The target is D-alanine--D-alanine ligase from Lactobacillus delbrueckii subsp. bulgaricus.

Target sequence: MTKKTQVGLIFGGNSSEYEVSITSAGNIYKAIDKDKFDVHPIWITNSGYVASEADSYKVLEEPGYMVEKNDKTANLSNLIELASRPELDVLFPIVHGNLGEDGVLQGLFRLIDKPFVGVDVLAAAVTMDKEFTKILAQRAGVPVAKWVSIKRYEYEDAKNQKLSYDWVSGQLGTSNLFVKPSNQGSSVGITHVTDDSNYAEALAEAFKYDDKVLVEEGIVGTEVETAVLGNDHPVVSGVGQIINADNTWYSYENKYSTESTTTLQIPAQIPAETAEKVQENALKIYQITECSGMARVDSMLRESDGEVIFNELNALPGFTNISMYPKLFEEAGISYPDLITRLIRLAEERYAHKKTILHKHD

Starting minibinder sequence: MKYVLALIDMKNEKGNRLIKFGEFKSKEKKEEFLKELLEDNGYDEYDLEALIEDEDWKGDEIRIIVFDNKVDIRDLI

Here is the predicted structure of the unmutated complex.
Amino acid sequence: MTKKTQVGLIFGGNSSEYEVSITSAGNIYKAIDKDKFDVHPIWITNSGYVASEADSYKVLEEPGYMVEKNDKTANLSNLIELASRPELDVLFPIVHGNLGEDGVLQGLFRLIDKPFVGVDVLAAAVTMDKEFTKILAQRAGVPVAKWVSIKRYEYEDAKNQKLSYDWVSGQLGTSNLFVKPSNQGSSVGITHVTDDSNYAEALAEAFKYDDKVLVEEGIVGTEVETAVLGNDHPVVSGVGQIINADNTWYSYENKYSTESTTTLQIPAQIPAETAEKVQENALKIYQITECSGMARVDSMLRESDGEVIFNELNALPGFTNISMYPKLFEEAGISYPDLITRLIRLAEERYAHKKTILHKHD
Amino acid sequence: MKYVLALIDMKNEKGNRLIKFGEFKSKEKKEEFLKELLEDNGYDEYDLEALIEDEDWKGDEIRIIVFDNKVDIRDLI
């Protein structure tokens, strides 16, 4: 029998995306090719406690399972001990948000000297910052929404022109603005601003979550997403579409109305030449940001002229049963178990190549 | 963050191509919607119990995925 690859599956974490992480880890655990891999779960609870392996198996079987321990002084040493075990061949982090997507865990895995799934330190840090990702996208020739960045020291200067809605609106050429933290995921701290009435409050809200805030022009149009997989020779999926529309599908709207609806459409119902542009731009951004393994690239199709506007890159997309990234590759003919296998092999390939690079004179 | 469910039409061989999400402020409203949806499609109390327990339920014509805790739908996608 061929020796199985020993996989450290690291999941959970002290973030708002904890539930998505638990669900994704459970799906990965169930679908991973058990003929090729043995999984060793490493659960980080929502309080930040690093659970035993026995408890980690339990939560994968019973997602509501809880432990009452909260020894934060030992959390880092426990994580290092579990992740550095010599029997583990590769680490698979699926810790979304705080510390899991910004290069911190990746740096720890580099120190532990283990291959790990997903982007390396540089790409994680760059792609977590909305401003730097946009700068690199522009360098690659990919259109982005116009923006003004505001640092906390600028915000604290009451005379700074960036605190004026009229000034920022003038710079961006539109009254339709979004104020958002530069390094925060999800919709955390994001405020839609269409006049001066709430601009100051929008800045204050965003600065609760970051020392750098972006004010961006709002793009009216269609949300599209595409998936990228690989290291030096990545492949790009087809394009998916997110539709935020009235809840007519449920037919119970007037009786049992949902508060909002969202629809994923795969493939996106867009012109083929537009889909090709989305894919081309995604590849450019993936490469210029030094991504490897995986990324989901999110764009807007501007309604006024059909231009493909880069929005953001997600270097650790969701892996739930309904997440766009795995669904896009399923449409492309890569099964969920095969996707997991490929991600692990890409991590091993990157690690093996890195070991051939000298860091001191021969 | 809200309570979320997802619906997939299983009769279409491209069922995974169209995934619809509903968001709810309360578990009660989500459960009322699920009960009516199941009853309207000919499913019974055992199917509702299975859905609550499994959270990823596959009927003959629909698949329903339920998230028991509040989530940001953008994080799921």

All structures and binding outcomes described here come from computational prediction, and none from measurement.

The first design makes the binder swap L37->V and ranks lower than the starting sequence, which remains the incumbent, or best design so far. L37, in the first helix, only grazes target Y252, and the variant cannot be placed reliably on the target. So marginal a contact does not explain the loss, though valine's poorer fit to helices may contribute.

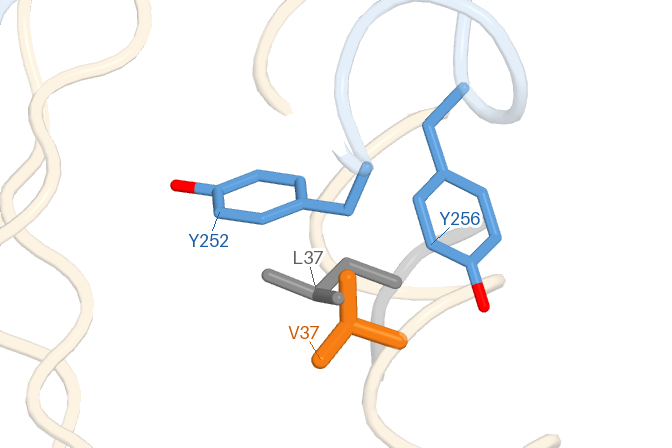
L37->V beside target Y252 and Y256, with the old side chain in gray, the new one in orange and target residues in blue. Each close-up shows one of several predicted models, with close polar atoms joined by dashes; the description keeps to bonds found in a majority of the models.

With I19->L, predicted affinity falls. Position 19 lies in the binder's second strand and pairs through its backbone with target L264. Leucine keeps that pairing and still rests against target I322 and K327, but loses isoleucine's side-chain contact with L264. Since the two are isomers, shape probably matters here, and isoleucine's branch at the beta carbon also suits a strand.

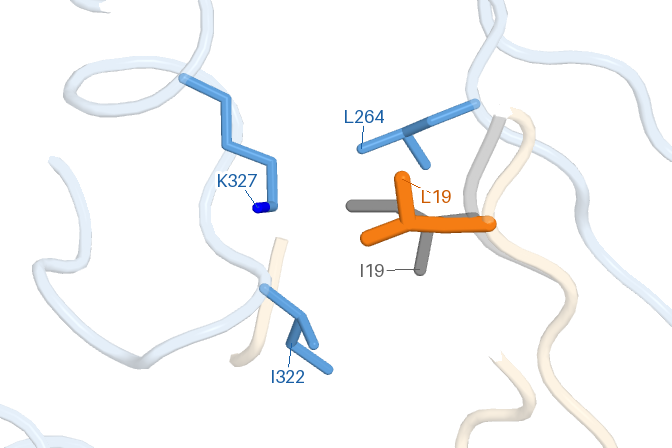
I19->L with target L264, I322 and K327.

R17->Y, in the same strand, leaves predicted affinity essentially unchanged and is not retained. Both residues touch target I266 and bond to its backbone. Tyrosine gives up arginine's salt bridge with target E331, but lies against target K327 and hydrogen-bonds to E330, while binder I19 loses contact with K327. The gains and losses appear to cancel.

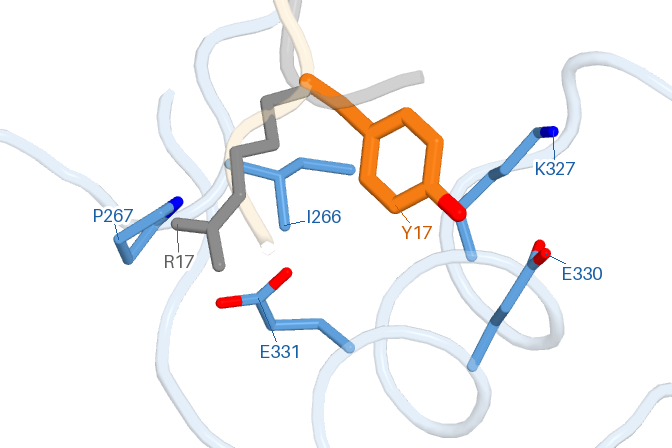
R17->Y among target I266, K327, E330 and E331.

The swap I77->S is expected to reduce affinity sharply. The binder's terminal isoleucine rests on target L264, while its backbone hydrogen-bonds to target R296 and M324. No dependable bound arrangement emerges with serine. A small polar side chain may lack the hydrophobic surface that holds this tail in position for its backbone bonds.

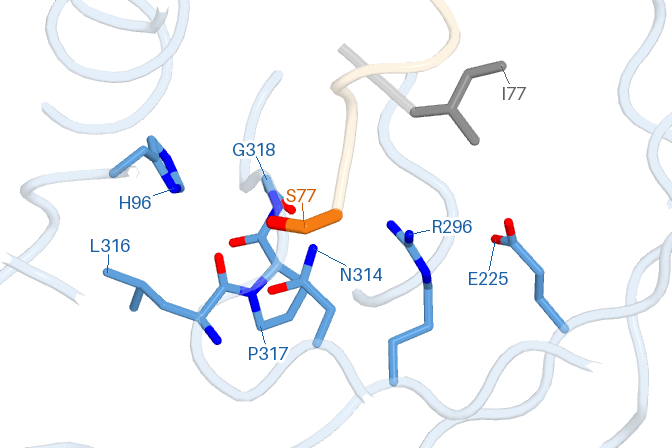
I77->S laid onto the earlier design's pose, with target H96, E225, R296, N314 and L316.

The design G22->E + E23->P + I77->L ranks far lower. In the incumbent, G22 skims target T258 and S260, E23 hydrogen-bonds to target S260, and I77 meets target L264. The variant's placement is uncertain. Proline could distort the second strand, and leucine could fit the terminal site poorly, but the effects of the swaps cannot be separated.

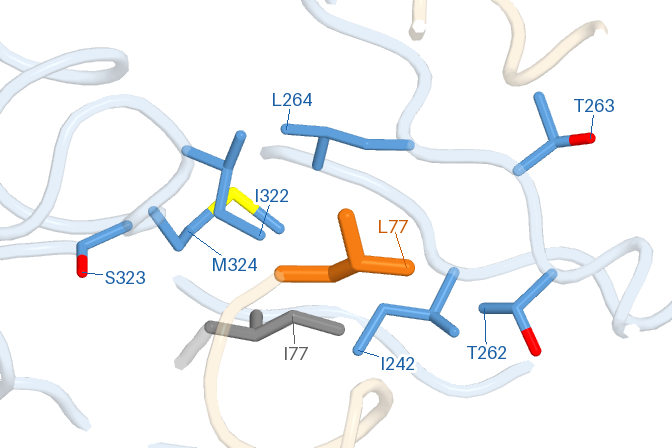
I77->L with target I242, L264, I322 and M324.

K20->Q + F21->I + G22->L is predicted to bind more tightly and becomes the incumbent. All three swaps lie in the second strand. Where K20 leaned on target W249, Q20 meets target Y250 and T261, and L22 also reaches T261 with a side chain that glycine lacked. I21 preserves phenylalanine's backbone pairing with target T262 and its packing against T262, L264 and I322. Elsewhere, binder N16 gains a hydrogen bond to target Q265, and the backbone of binder L76 gains one to target T320. Covering T261 and replacing a flexible glycine may steady the paired strands, although no single swap can be credited.

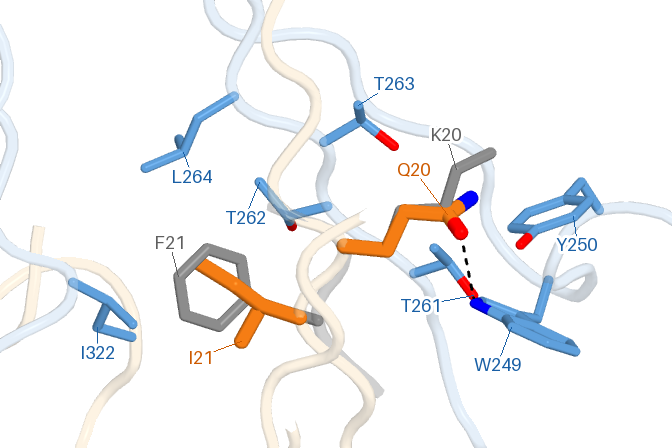
F21->I and K20->Q with target W249, Y250, T261, T262, L264 and I322.

On this background, R74->K ranks about level and is set aside. R74, in the binder's tail, only brushes target S186 and S187, whereas lysine forms a salt bridge with target E223. Arginine makes that same bridge in the starting design, which suggests that either positive side chain can serve.

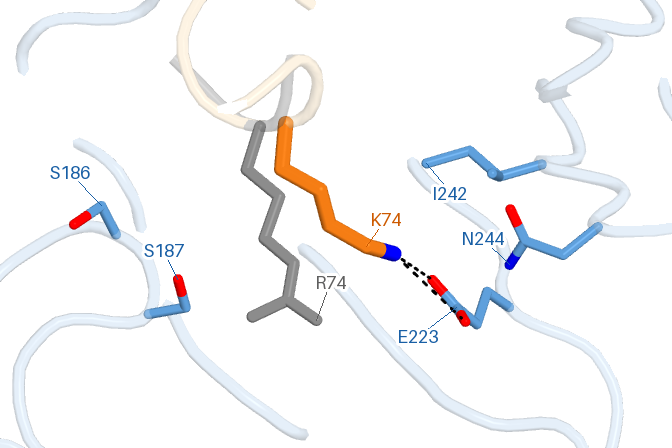
R74->K near target S186, S187 and E223.

F33->Y makes no appreciable difference to predicted affinity, so F33 stays. From the first helix, either aromatic ring lies against target Y252 and Y256. The added hydroxyl gains no hydrogen bond to the target, so the shared ring probably supplies what matters.

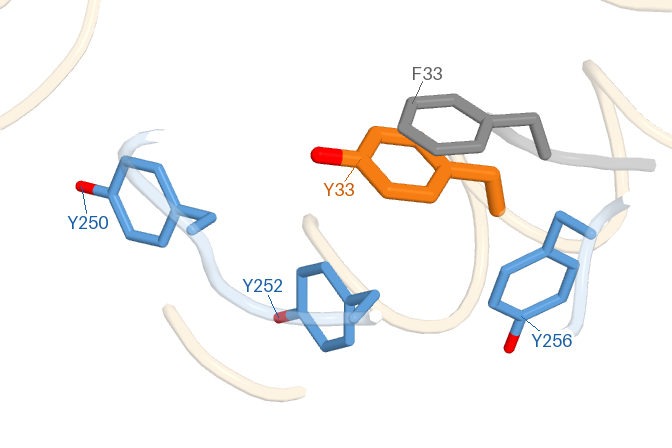
F33->Y beside target Y250, Y252 and Y256.

The E23->Y design is predicted to bind more weakly. In the incumbent's second strand, E23 makes backbone hydrogen bonds with target T258, E259 and S260, and its side chain also bonds to S260. Tyrosine keeps the pairing with E259 and S260 but loses the bond to T258, and its ring merely rests on S260. Binder I21 also loses contact with target L264 and I322. A carboxylate seems to suit this polar spot better than a bulky ring.

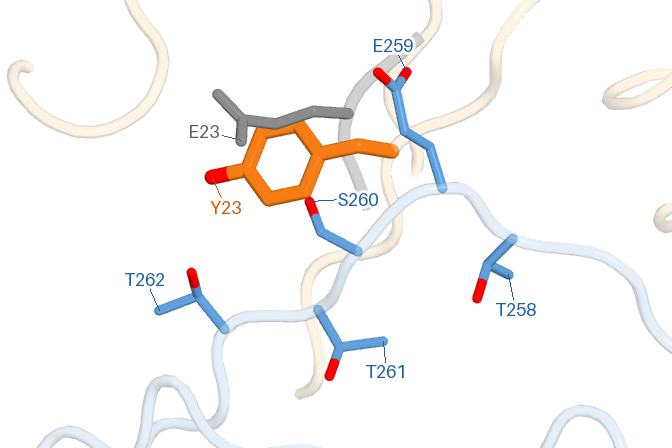
E23->Y with target T258, E259 and S260.

Predicted affinity falls steeply with F67->V + R74->Q + I77->E. Before the swaps, F67 in the fourth strand covers target I322, R74 lightly touches target S186 and S187, and I77 nestles against target I242 and L264. Afterwards, no trustworthy pose is found. Placing a charge at the hydrophobic terminal site is a plausible cause, consistent with I77->S, but the smaller side chain at 67 and the lost charge at 74 may share the responsibility.

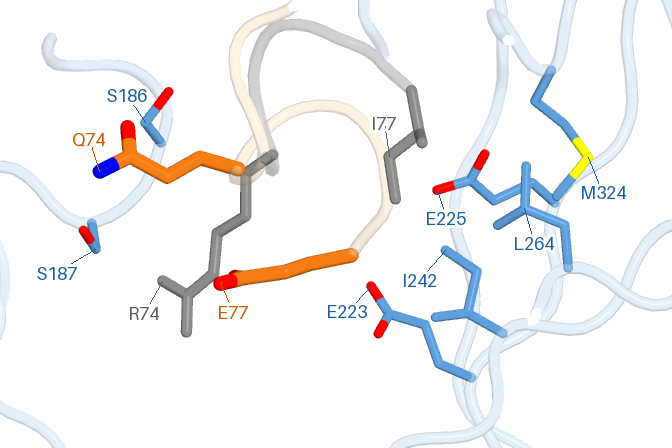
I77->E and R74->Q laid onto the earlier design's pose, with target S186, S187, E223, I242 and L264.

F24->N ranks lower than the incumbent. The phenylalanine, at the end of the second strand, sits against target T258, while asparagine makes only glancing contact with target S257 and T258. The smaller, polar amide probably cannot replace the surface that the ring provides.

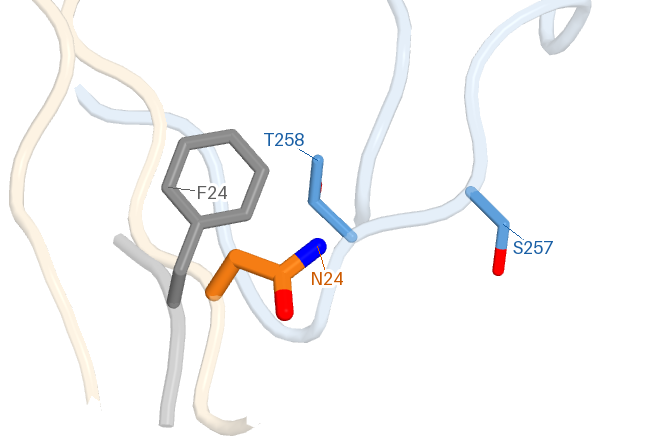
F24->N beside target S257 and T258.

The swap R17->I is expected to enhance affinity and is carried forward. In the design it displaces, R17 offers only its backbone pairing with target I266, without the salt bridge seen at the start. Isoleucine retains the pairing and adds packing against target I266, K327 and E331, although binder N16 loses its hydrogen bond to target Q265. Lysine and glutamate have nonpolar stems that a hydrophobic neighbor can cover. Tyrosine also reached I266 and K327 on the starting background, without benefit, so isoleucine's compact, strand-favoring shape may be the advantage.

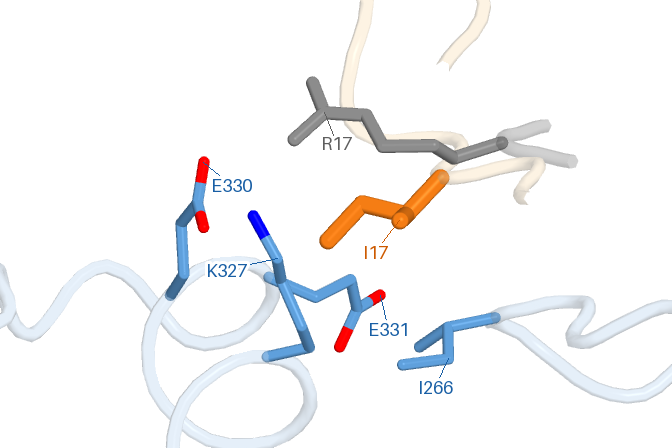
R17->I among target I266, K327, E330 and E331.

Against the new incumbent, K11->E + I21->V + E36->K ranks much lower. Loop position 11 has no persistent target contact in either form, and helix position 36 moves from target Y256 to Y252. More strikingly, the binder shifts and its second strand changes register. V21 pairs with target E259 and S260, leaving the T262, L264 and I322 patch that I21 occupied. Binder I19 now pairs with target T262, and binder I17 moves from target I266 to L264. Valine may be too small to hold the original register, but that swap is never tested alone.

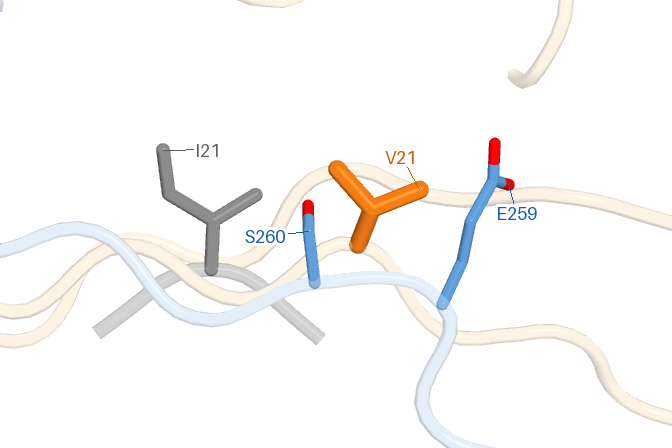
I21->V with target E259 and S260, the old binder laid onto the new pose.

L18->N + E36->K + N69->G ranks roughly alongside the incumbent and is not adopted. In the second strand, L18 packs against target W249 and Q265, whereas N18 only skirts target T263, L264 and Q265. K36 trades glutamate's contact with target Y256 for a faint one with N254, and G69 loses the loop asparagine's hydrogen bond and packing with target E19. These contacts may contribute little, unless the swaps offset one another.

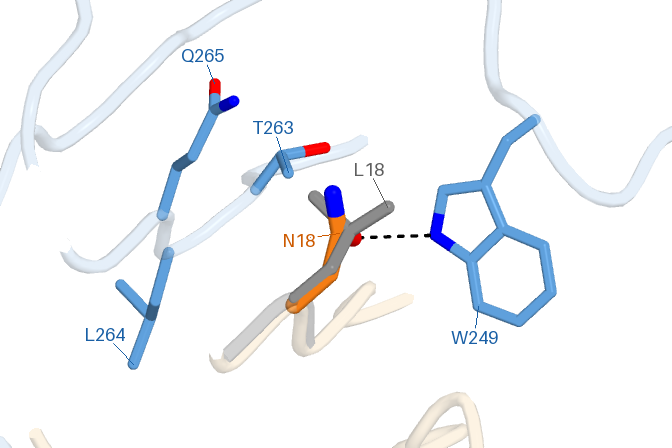
L18->N with target W249, T263, L264 and Q265.

With E36->K alone, predicted affinity holds steady and the incumbent stands. Glutamate touches target Y256, while lysine finds no lasting partner, so that contact appears dispensable. The earlier large loss with K11->E + I21->V + E36->K therefore more likely arises from the other swaps or from the combination.

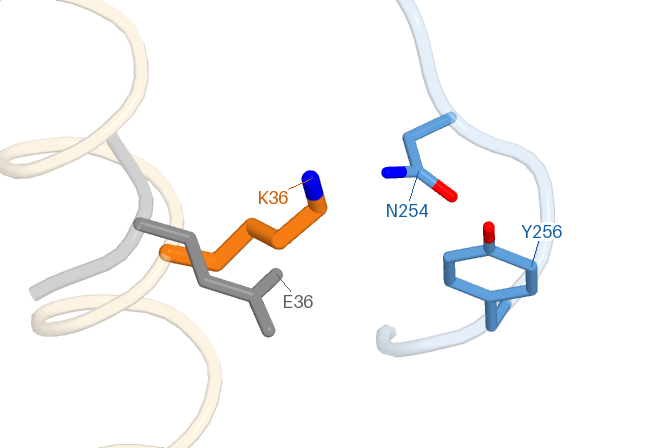
E36->K near target N254 and Y256.

D56->G is expected to reduce affinity. The aspartate, in the third strand, hydrogen-bonds to target N321, and glycine makes no stable contact in its place. Losing that bond is a likely reason, though glycine could also loosen the binder's sheet.

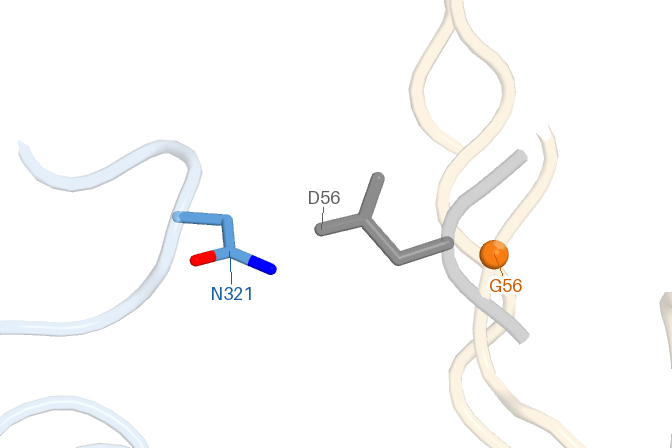
D56->G beside target N321.

The L22->S design ranks about the same, and L22 is kept. Serine replaces leucine's packing against target T261 with a hydrogen bond to it, while elsewhere binder K2 loses its salt bridge with target E259 and binder E23 gains packing there. Threonine carries both a methyl and a hydroxyl, which may explain why this strand position accepts either kind of side chain.

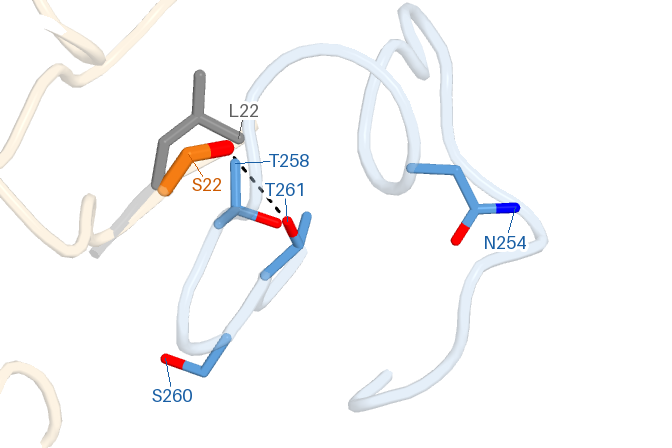
L22->S with target T258, S260 and T261.

The best design overall carries R17->I + K20->Q + F21->I + G22->L. It ranks far higher than the starting sequence, and its interface is predicted with confidence.

Final sequence: MKYVLALIDMKNEKGNILIQILEFKSKEKKEEFLKELLEDNGYDEYDLEALIEDEDWKGDEIRIIVFDNKVDIRDLI

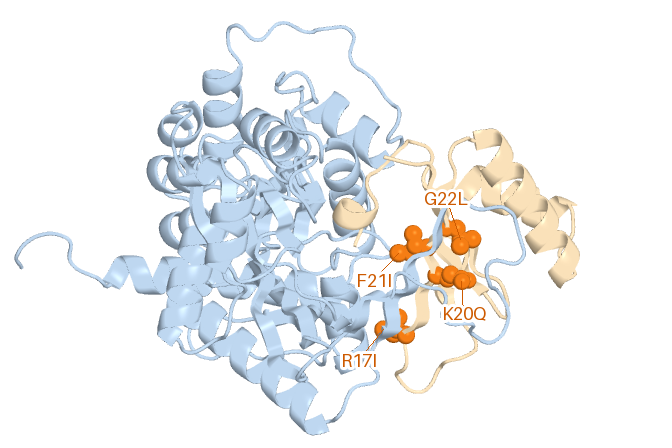
The whole final complex, with the target in pale blue, the binder in pale orange and the side chains that differ from the start as orange spheres.

The predictions favor a binder whose second strand pairs, backbone to backbone, with the target from E259 to I266. Isoleucines at binder positions 17, 19 and 21 suit the surface formed by target T262, L264, I266, I322, K327 and E331. Q20 and L22 cover target T261, though their benefit is seen only together with I21, and serine does about as well at 22. Further along, glutamate is preferred to tyrosine at 23 for bonding to target S260, and phenylalanine to asparagine at 24 for resting on target T258. Beyond the strand, the predictions favor a hydrophobic I77 against target I242 and L264, and a hydrogen-bonding D56 facing target N321.

Conservative swaps at binder positions 33 and 74 and a charge reversal at 36 are tolerated without predicted gain. The swaps to avoid are a small polar residue at 77 or 24, leucine at 19, a bulky ring at 23, valine at 37 and glycine at 56. Valine at 21 or 67, proline at 23, and leucine or glutamate at 77 also warrant caution, although they appear only in combinations that rank far lower.